# Side-chain recognition between a minibinder and a YfiR family protein

A tryptophan, next to last in its chain, marked the site studied on this YfiR family protein from a Calditrichota bacterium. The site also took in helices and loops that mixed aliphatic side chains with charged ones. Its partner was a three-helix minibinder of 63 residues.

Target sequence: MRIQFLLPLLMLTMFTNKPAHPQIHPPELLRVEVLLKLLSLNQGIDIANLDSVTIALVYDAGDSTARRQTESYRRWFSDFPNPPFRGKPLRILSFSNRALADINWPAIQAVVVLPGQANRIDAIREKCAAFKVLSMTTDSTLVSQGIAAGVTMSSSQKPEIWFNVKSLEAGGGMYRVEILQLAKQIIWE

Starting binder sequence: MSEEERKRERVRQILLRVLLKPPSLDEVEEIDELVEALREALAEAGLSSEFDEAKARLRRMYS

Predicted starting complex, target first:
């Protein structure tokens, strides 16, 4: 039983609507928080002029776990409270990595590449560079292969940020140097 | 872990703590304010020179 909710309150709905702290964020939501904040710090987008911030999840349709994994990512992003986009809503779309041409690239601000897509990264990277779309992932091996930013969790439950500077320079994202210092690992080549 | 690596880890931990504080980064001017908050937090921890050195190194490599 969570101790902050033990009392039977007549105004429960008002009490439960207060900020939900202390709340232990699962590692998935902490990674989402960091990814969303990295997106908000990308100087290559002008959030104030957007009606919404749109992220495309990219999955491998040939992976037997891809549909369940995509639904988990959709929930994690959609359930994230108060995305840091100045009140702009967050839209989540999902696409197979074999249907990249179906993405409306000019209308999205980022892609999130789900794990396990090593053989598709070059195609995703090329599209992101052409349309100046930030590529992000929670799989650090994909950052080594050309995804511009990644967030993993350490064994001690701390987020670890990865950047691929070559991919950022190709047009996938623009960051102040001070923000790049957040990275545990930077890939230069 | 070398002393330099330990200092970089401390810098990174402080920067992450500031980044994850609500409310952060809701306005354009907040990018400059965030950078100042990062600098101030590192100065309070005695890590200003490590921050400036890392920044200078990144500017040489990222430009």
């Amino acid at each position: 039983m969570r101790i902050q909710f033990l009392l039977p309150l007549l105004m429960l709905t008002m009490f439960t609507n207060k900020p939900a702290h202390p709340q232990i964020h699962p590692p998935e939501l902490l990674r989402v928080e960091v990814l969303l904040k990295l997106l908000s710090l990308n100087q290559g987008i002008d959030i104030a002029n957007l009606d919404s911030v749109t992220i495309a999840l990219v999955y491998d349709a040939g992976d037997s776990t891809a549909r369940r994994q995509t639904e988990s990512y959709r929930r994690w992003f959609s359930d994230f409270p108060n995305p840091p986009f100045r009140g702009k809503p967050l839209r989540i779309l999902s696409f197979s990595n074999r249907a990249l041409a179906d993405i409306n690239w000019p209308a999205i601000q980022a892609v999130v590449v789900l794990p396990g897509q090593a053989n598709r990264i070059d195609a995703i990277r090329e599209k992101c560079a052409a349309f100046k779309v930030l590529s992000m992932t929670t799989d650090s091996t994909l950052v080594s292969q050309g995804i511009a930013a990644g967030v993993t969790m350490s064994s001690s439950q701390k987020p670890e940020i990865w950047f691929n500077v070559k991919s950022l320079e190709a047009g996938g994202g623009m960051y102040r140097v001070e923000i790049l210092q957040l990275a545990k690992q930077i890939i230069w080549e | 872990m070398s002393e330099e690596e330990r200092k970089r880890e401390r810098v990174r931990q402080i920067l992450l703590r500031v980044l994850l504080k609500p409310p952060s980064l809701d306005e354009v001017e907040e990018i400059d304010e965030l950078v100042e908050a990062l600098r101030e937090a590192l100065a309070e921890a005695g890590l200003s020179s490590e921050f400036d050195e890392a920044k200078a190194r990144l500017r040489r490599m990222y430009s």

All structures and outcomes here were computational predictions, and none was measured at the bench. In the starting model, the binder's first helix lay against target K37 and L182, its second against L41 and R176, and its third against E178, Q181 and the tryptophan, W188. Each round made one or two replacements in the binder and compared the variant with the parent, the best design up to that point.

## Round 1: D32N/L34F

D32N/L34F scored far below the parent and was dropped. In the binder's second helix, D32 had formed a salt bridge with target R176, and L34 had rested against target L41. The variant could not be placed reliably, so its contacts were unknown. Losing the charge or crowding the interface with a rigid ring could each have done harm, and this round did not separate them.

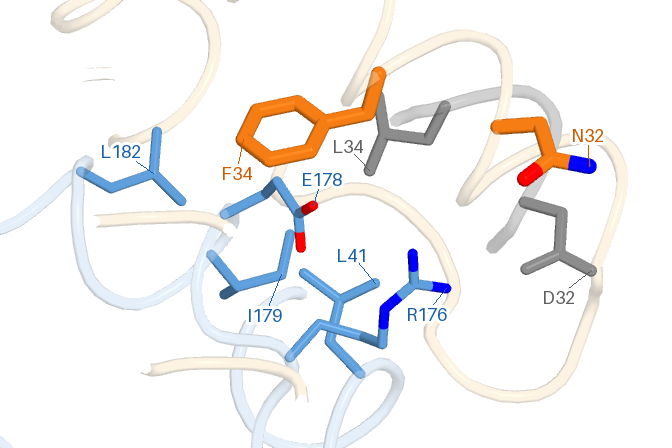
D32N/L34F laid onto the parent's pose, with old side chains in gray, new ones in orange, and target L41, R176, E178, I179 and L182 in blue. Here and below, any dashes link polar atoms that lie close in one sampled model; the text counts only contacts that most of the models share.

## Round 2: P22F

P22F scored above the parent and was carried forward. The proline, in the loop after the binder's first helix, had made no lasting contact, and the phenylalanine only grazed target K37. So slight a contact explained little. Removing proline frees the backbone, which may have let the loop settle more comfortably.

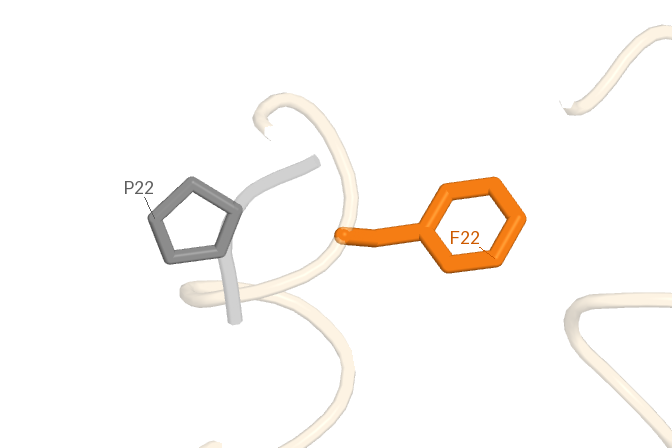
P22F, with no target residue near enough to be drawn.

## Round 3: K55E

The charge reversal K55E scored above the parent and took its place. On the binder's third helix, K55 had lain against target V177 and E178, forming a salt bridge with the latter. The glutamate stayed beside E178, an ordinarily repulsive pairing, but binder R39 now bridged to that carboxylate. Removing the lysine may have released E178 to a better-placed partner.

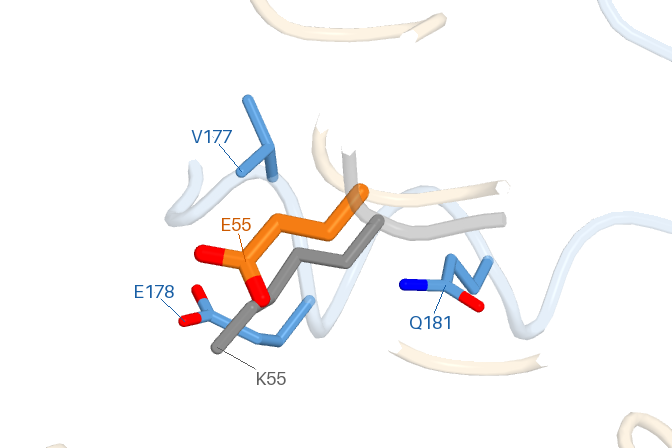
K55E beside target V177, E178 and Q181.

## Round 4: F22M/E55R

With F22M/E55R, the design scored below the parent, and neither replacement was kept. Binder M22 made a backbone hydrogen bond to target K37, while R55 recovered the lysine's contact with target V177 and its salt bridge to E178. Binder L20 also reached target P159. These apparent gains did not explain the decline, though it agreed with the earlier hint that a positive charge suited position 55 poorly.

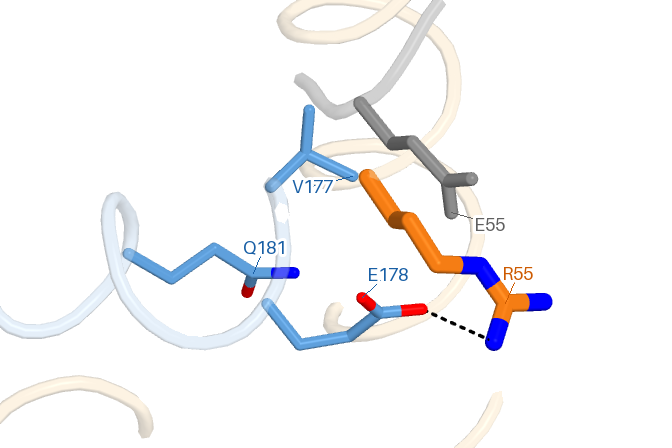
E55R beside target V177, E178 and Q181.

## Round 5: F51N

F51N scored far below the parent. From the binder's third helix, F51 had covered target E178 and Q181 and made a backbone hydrogen bond to Q181. Asparagine scarcely reached that glutamine, and the binder shifted. Despite some new contacts, binder L19, I31 and A54 parted from target L182, Q43 and Q181, respectively. The ring probably steadied the whole pose by lying across the methylene groups of two polar side chains, and it was retained.

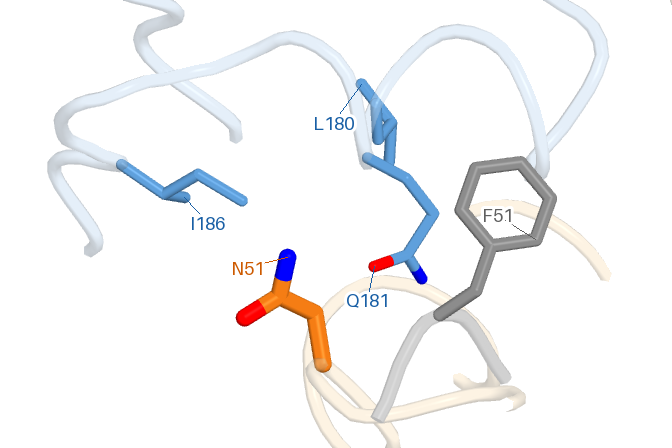
F51N near target L180, Q181 and I186, with the parent laid onto the new pose.

## Round 6: L20M

L20M scored level with the parent and was not adopted. At the end of the binder's first helix, methionine preserved leucine's contacts with target L30 and E33 and its backbone hydrogen bond to K37. It also reached target V34, but this extra nonpolar contact brought no evident benefit.

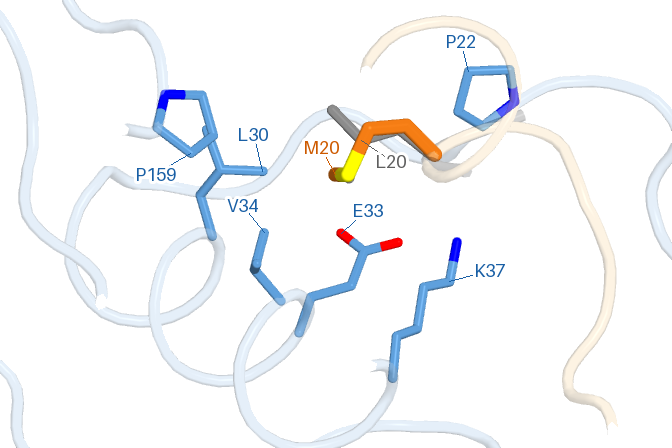
L20M among target P22, L30, E33, V34, K37 and P159.

## Round 7: R39T

The R39T variant scored below the parent, so the arginine stayed. Threonine, short and uncharged, could not maintain the salt bridge from the binder's second helix to target E178, and binder I31 also lost touch with target Q43. This supported the inference that the bridge gained in round 3 was useful.

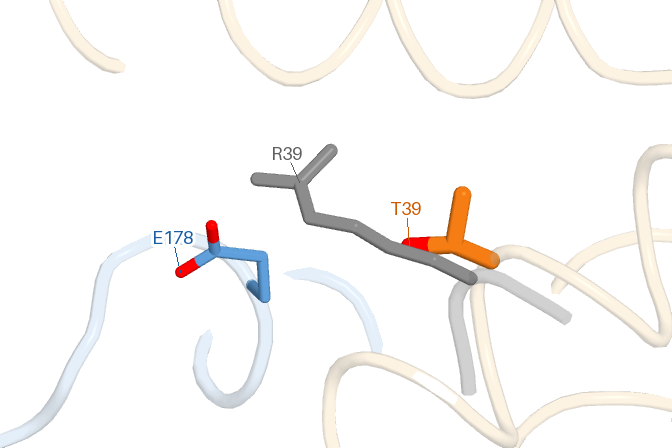
R39T opposite target E178.

## Round 8: F22M

On its own, F22M scored about the same as the parent, which kept its phenylalanine. A glancing contact from this binder loop to target K37 became a backbone hydrogen bond. An aromatic ring was evidently unnecessary here, and the result pointed to E55R as the likely liability in round 4.

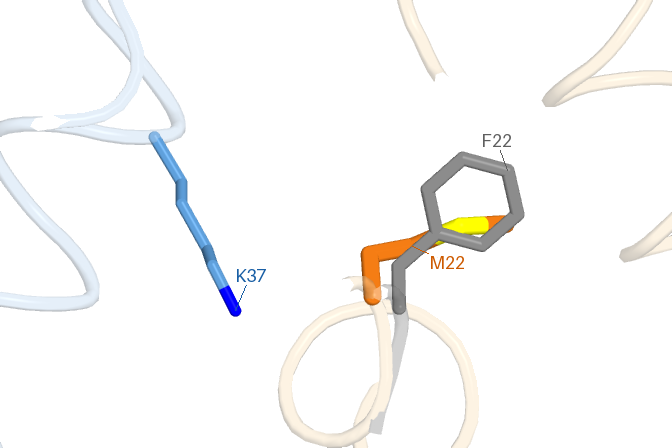
F22M next to target K37.

## Round 9: L20I/L25P

L20I/L25P scored below the parent and was set aside. The binder took a different pose, in which I20 met target V34 but lacked leucine's contacts with L30, E33 and K37. In the binder's loop, position 25 moved from target K37 and P84 to L41. Isoleucine branches close to the backbone and proline restricts it, so either might have altered the fit.

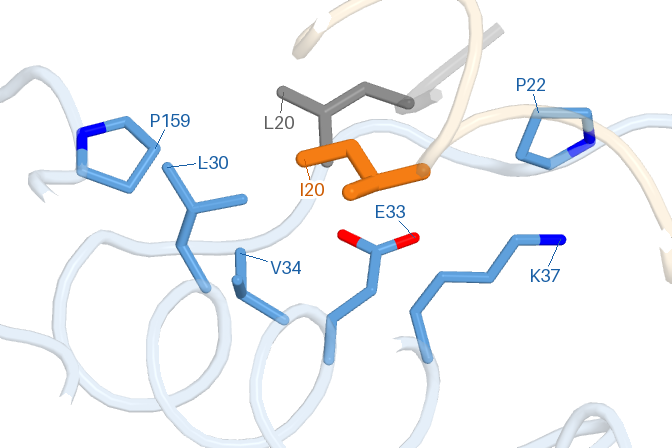
L20I among target P22, L30, E33, V34, K37 and P159.

## Round 10: Q13W/L38F

Together, Q13W/L38F scored above the parent, and both were carried forward. In the binder's first helix, W13 lay against target K158, which the glutamine had only brushed. In the second, L38 had hardly reached target I179, whereas F38 pressed against both I179 and L182. The larger side chains plausibly buried enough nonpolar surface to offset a lost salt bridge between binder E9 and target K184, although neither could be credited alone.

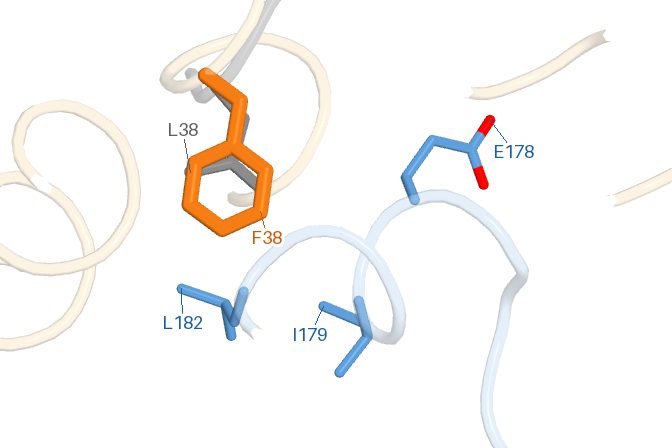
L38F with target E178, I179 and L182.

## Round 11: L25P

L25P alone scored on a par with the parent and was not kept. The binder's loop gave up its contact with target P84 for a faint one with S40, at no apparent cost. This cast suspicion on L20I in round 9, although the parent had changed in between.

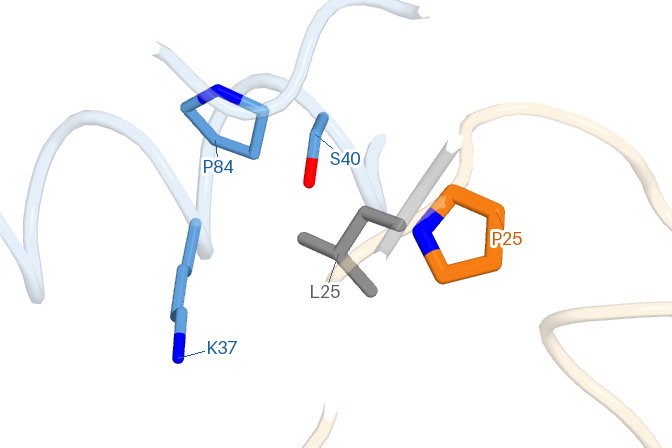
L25P near target K37, S40 and P84.

## Round 12: L16F

L16F scored neither above nor below the parent, and the leucine remained. On the binder's first helix, the ring kept leucine's contact with target P159 and extended to V34 and I161. Elsewhere, binder D26, E30 and V35 gained contacts with target I47, R86 and R176, respectively. The contacts did not reveal why this fuller interface fared no better.

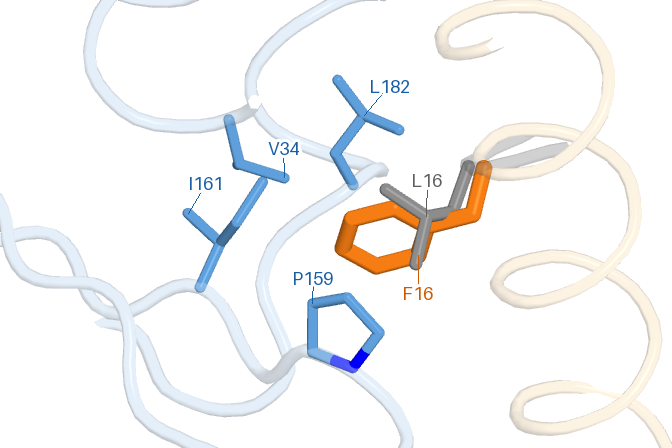
L16F with target V34, P159, I161 and L182.

## Round 13: L15H/E29Y

The pair L15H/E29Y scored far below the parent and was discarded. No dependable pose emerged. Binder L15, in the first helix, had nestled against target Q181 and L182, while E29, in the second, had merely skimmed target R86. A polar histidine in place of a packed leucine seemed the likelier cause, but the tyrosine could not be excluded.

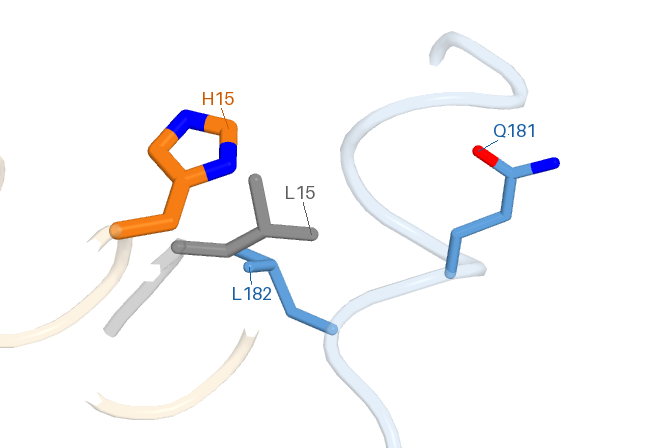
L15H beside target Q181 and L182.

## Round 14: W13I/E27T

W13I/E27T scored above the parent and succeeded it. Binder I13 retained only a trace of the tryptophan's contact with target K158. In the binder's loop, E27 had lacked a steady partner, and T27 lightly touched target A48 and R86. Nearby, binder D26 came against target I47, and binder E30 formed a salt bridge with R86. Removing one carboxylate from this acidic stretch may have helped its neighbors settle, though the two replacements were not tested separately.

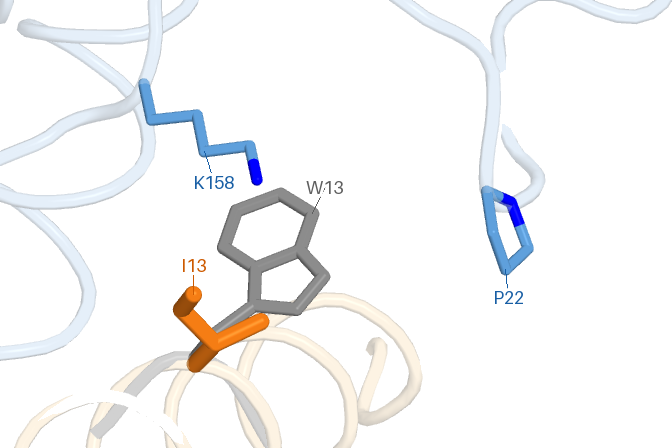
W13I near target P22 and K158.

## Round 15: T27E/F51K

T27E/F51K scored far below the parent, which stood unchanged. Binder K51 barely met target Q181 and lost the phenylalanine's packing and backbone hydrogen bond, while E27 again had no steady partner. New polar contacts appeared elsewhere, but binder D26 left target I47, and the bridges from binder E30 and R39 to target R86 and E178 broke. The result echoed F51N, although reversing E27T may also have contributed.

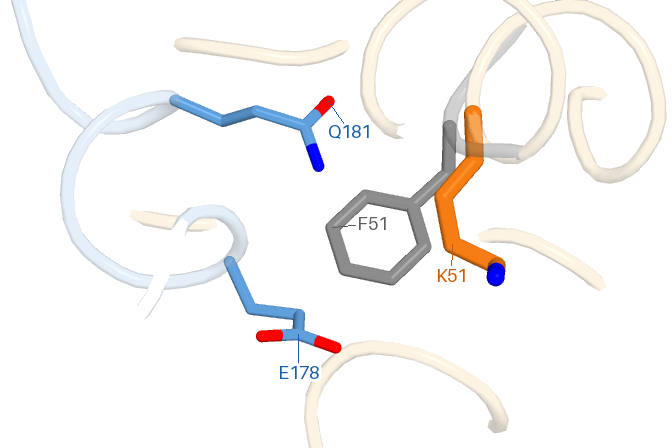
F51K beside target E178 and Q181.

## Round 16: D32T/A54L

D32T/A54L scored much like the parent and was not taken further. Binder T32 only brushed target R176, giving up the aspartate's salt bridge, and L54 sat against target Q181 as alanine had. Binder Y62 gained a contact with target V177. Unless the two replacements offset each other, the bridge was dispensable, making L34F the stronger suspect in round 1.

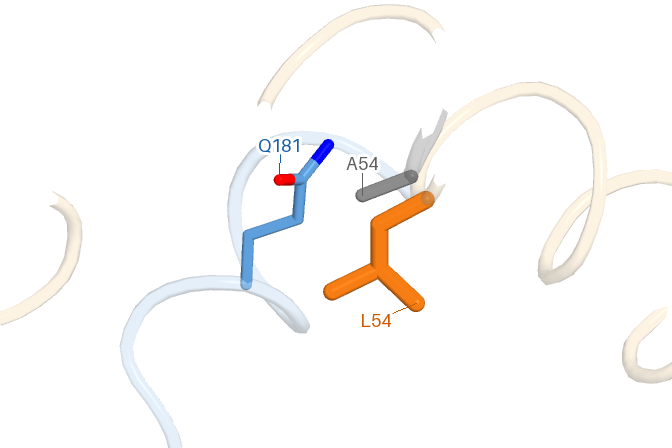
A54L next to target Q181.

## Round 17: L20F/E55A

With L20F/E55A, the variant scored level with the parent, which was retained. Binder F20 added contacts with target V34 and P159 but lost the backbone hydrogen bond to K37. Binder A55 removed the like charge beside target E178 and only grazed V177 and Q181, while binder E9 regained its bridge to target K184. Allowing for possible compensation, this suggested that avoiding a positive charge at position 55 mattered more than having glutamate.

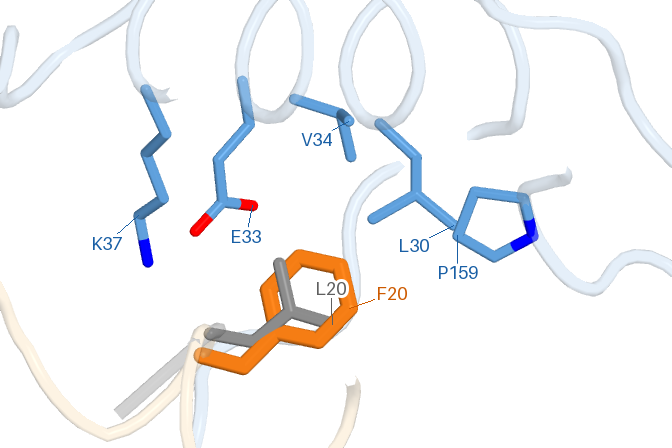
L20F among target L30, E33, V34, K37 and P159.

## Round 18: A54M

A54M scored about even with the parent, so alanine stayed. Methionine lay against target Q181, just as alanine and leucine had. This position on the binder's third helix appeared to have room for a larger nonpolar side chain without rewarding it.

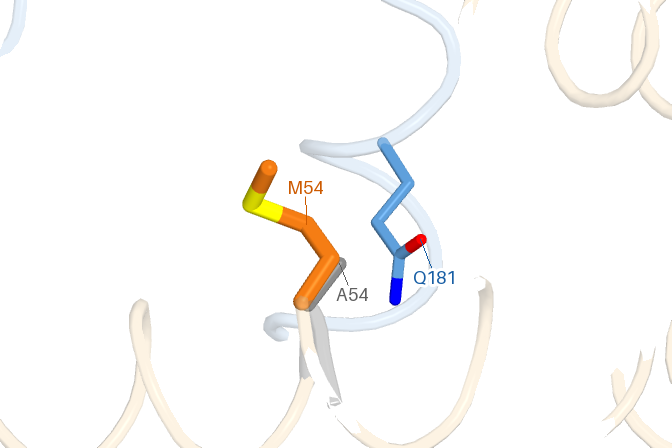
A54M next to target Q181.

## The design with Q13I/P22F/E27T/L38F/K55E

The best design overall came from round 14. It scored far above the starting binder, and its interface was predicted with confidence.

Final binder sequence: MSEEERKRERVRIILLRVLLKFPSLDTVEEIDELVEAFREALAEAGLSSEFDEAEARLRRMYS

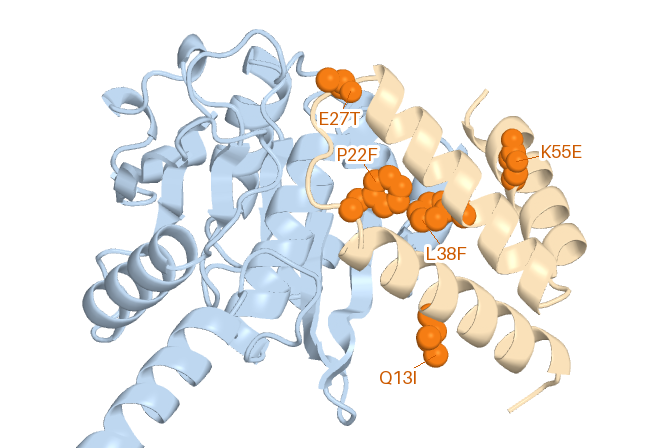
The whole final complex, with the target in pale blue, the binder in pale orange, and the side chains of Q13I/P22F/E27T/L38F/K55E as orange spheres.

## What the target asked of a binder

The predictions favored nonpolar cover for the target helix running from V177 to L182. Binder F51, against target E178 and Q181, had the clearest support, since both variants with a polar residue there scored far below their parents. Paired replacements suggested keeping leucine at binder positions 15 and 34, against target L182 and L41 respectively, and phenylalanine at 38, against I179 and L182. Binder L58, M61 and Y62 met target W188 in the final model but were never varied.

Charge depended on placement. Predicted binding was best served by arginine at binder position 39, paired with target E178, and by an acidic or perhaps small neutral residue at 55. In the binder's loop, the models preferred phenylalanine or methionine to proline at 22. The best design also carried a neutral threonine at 27, with binder D26 and E30 engaging target R86.

The predictions argued against a polar residue at binder position 51 and loss of the arginine at 39, and less firmly against a positive charge at 55, histidine at 15, isoleucine at 20 and phenylalanine at 34. Larger nonpolar side chains at 16, 20 and 54 were tolerated but offered no expected gain in affinity.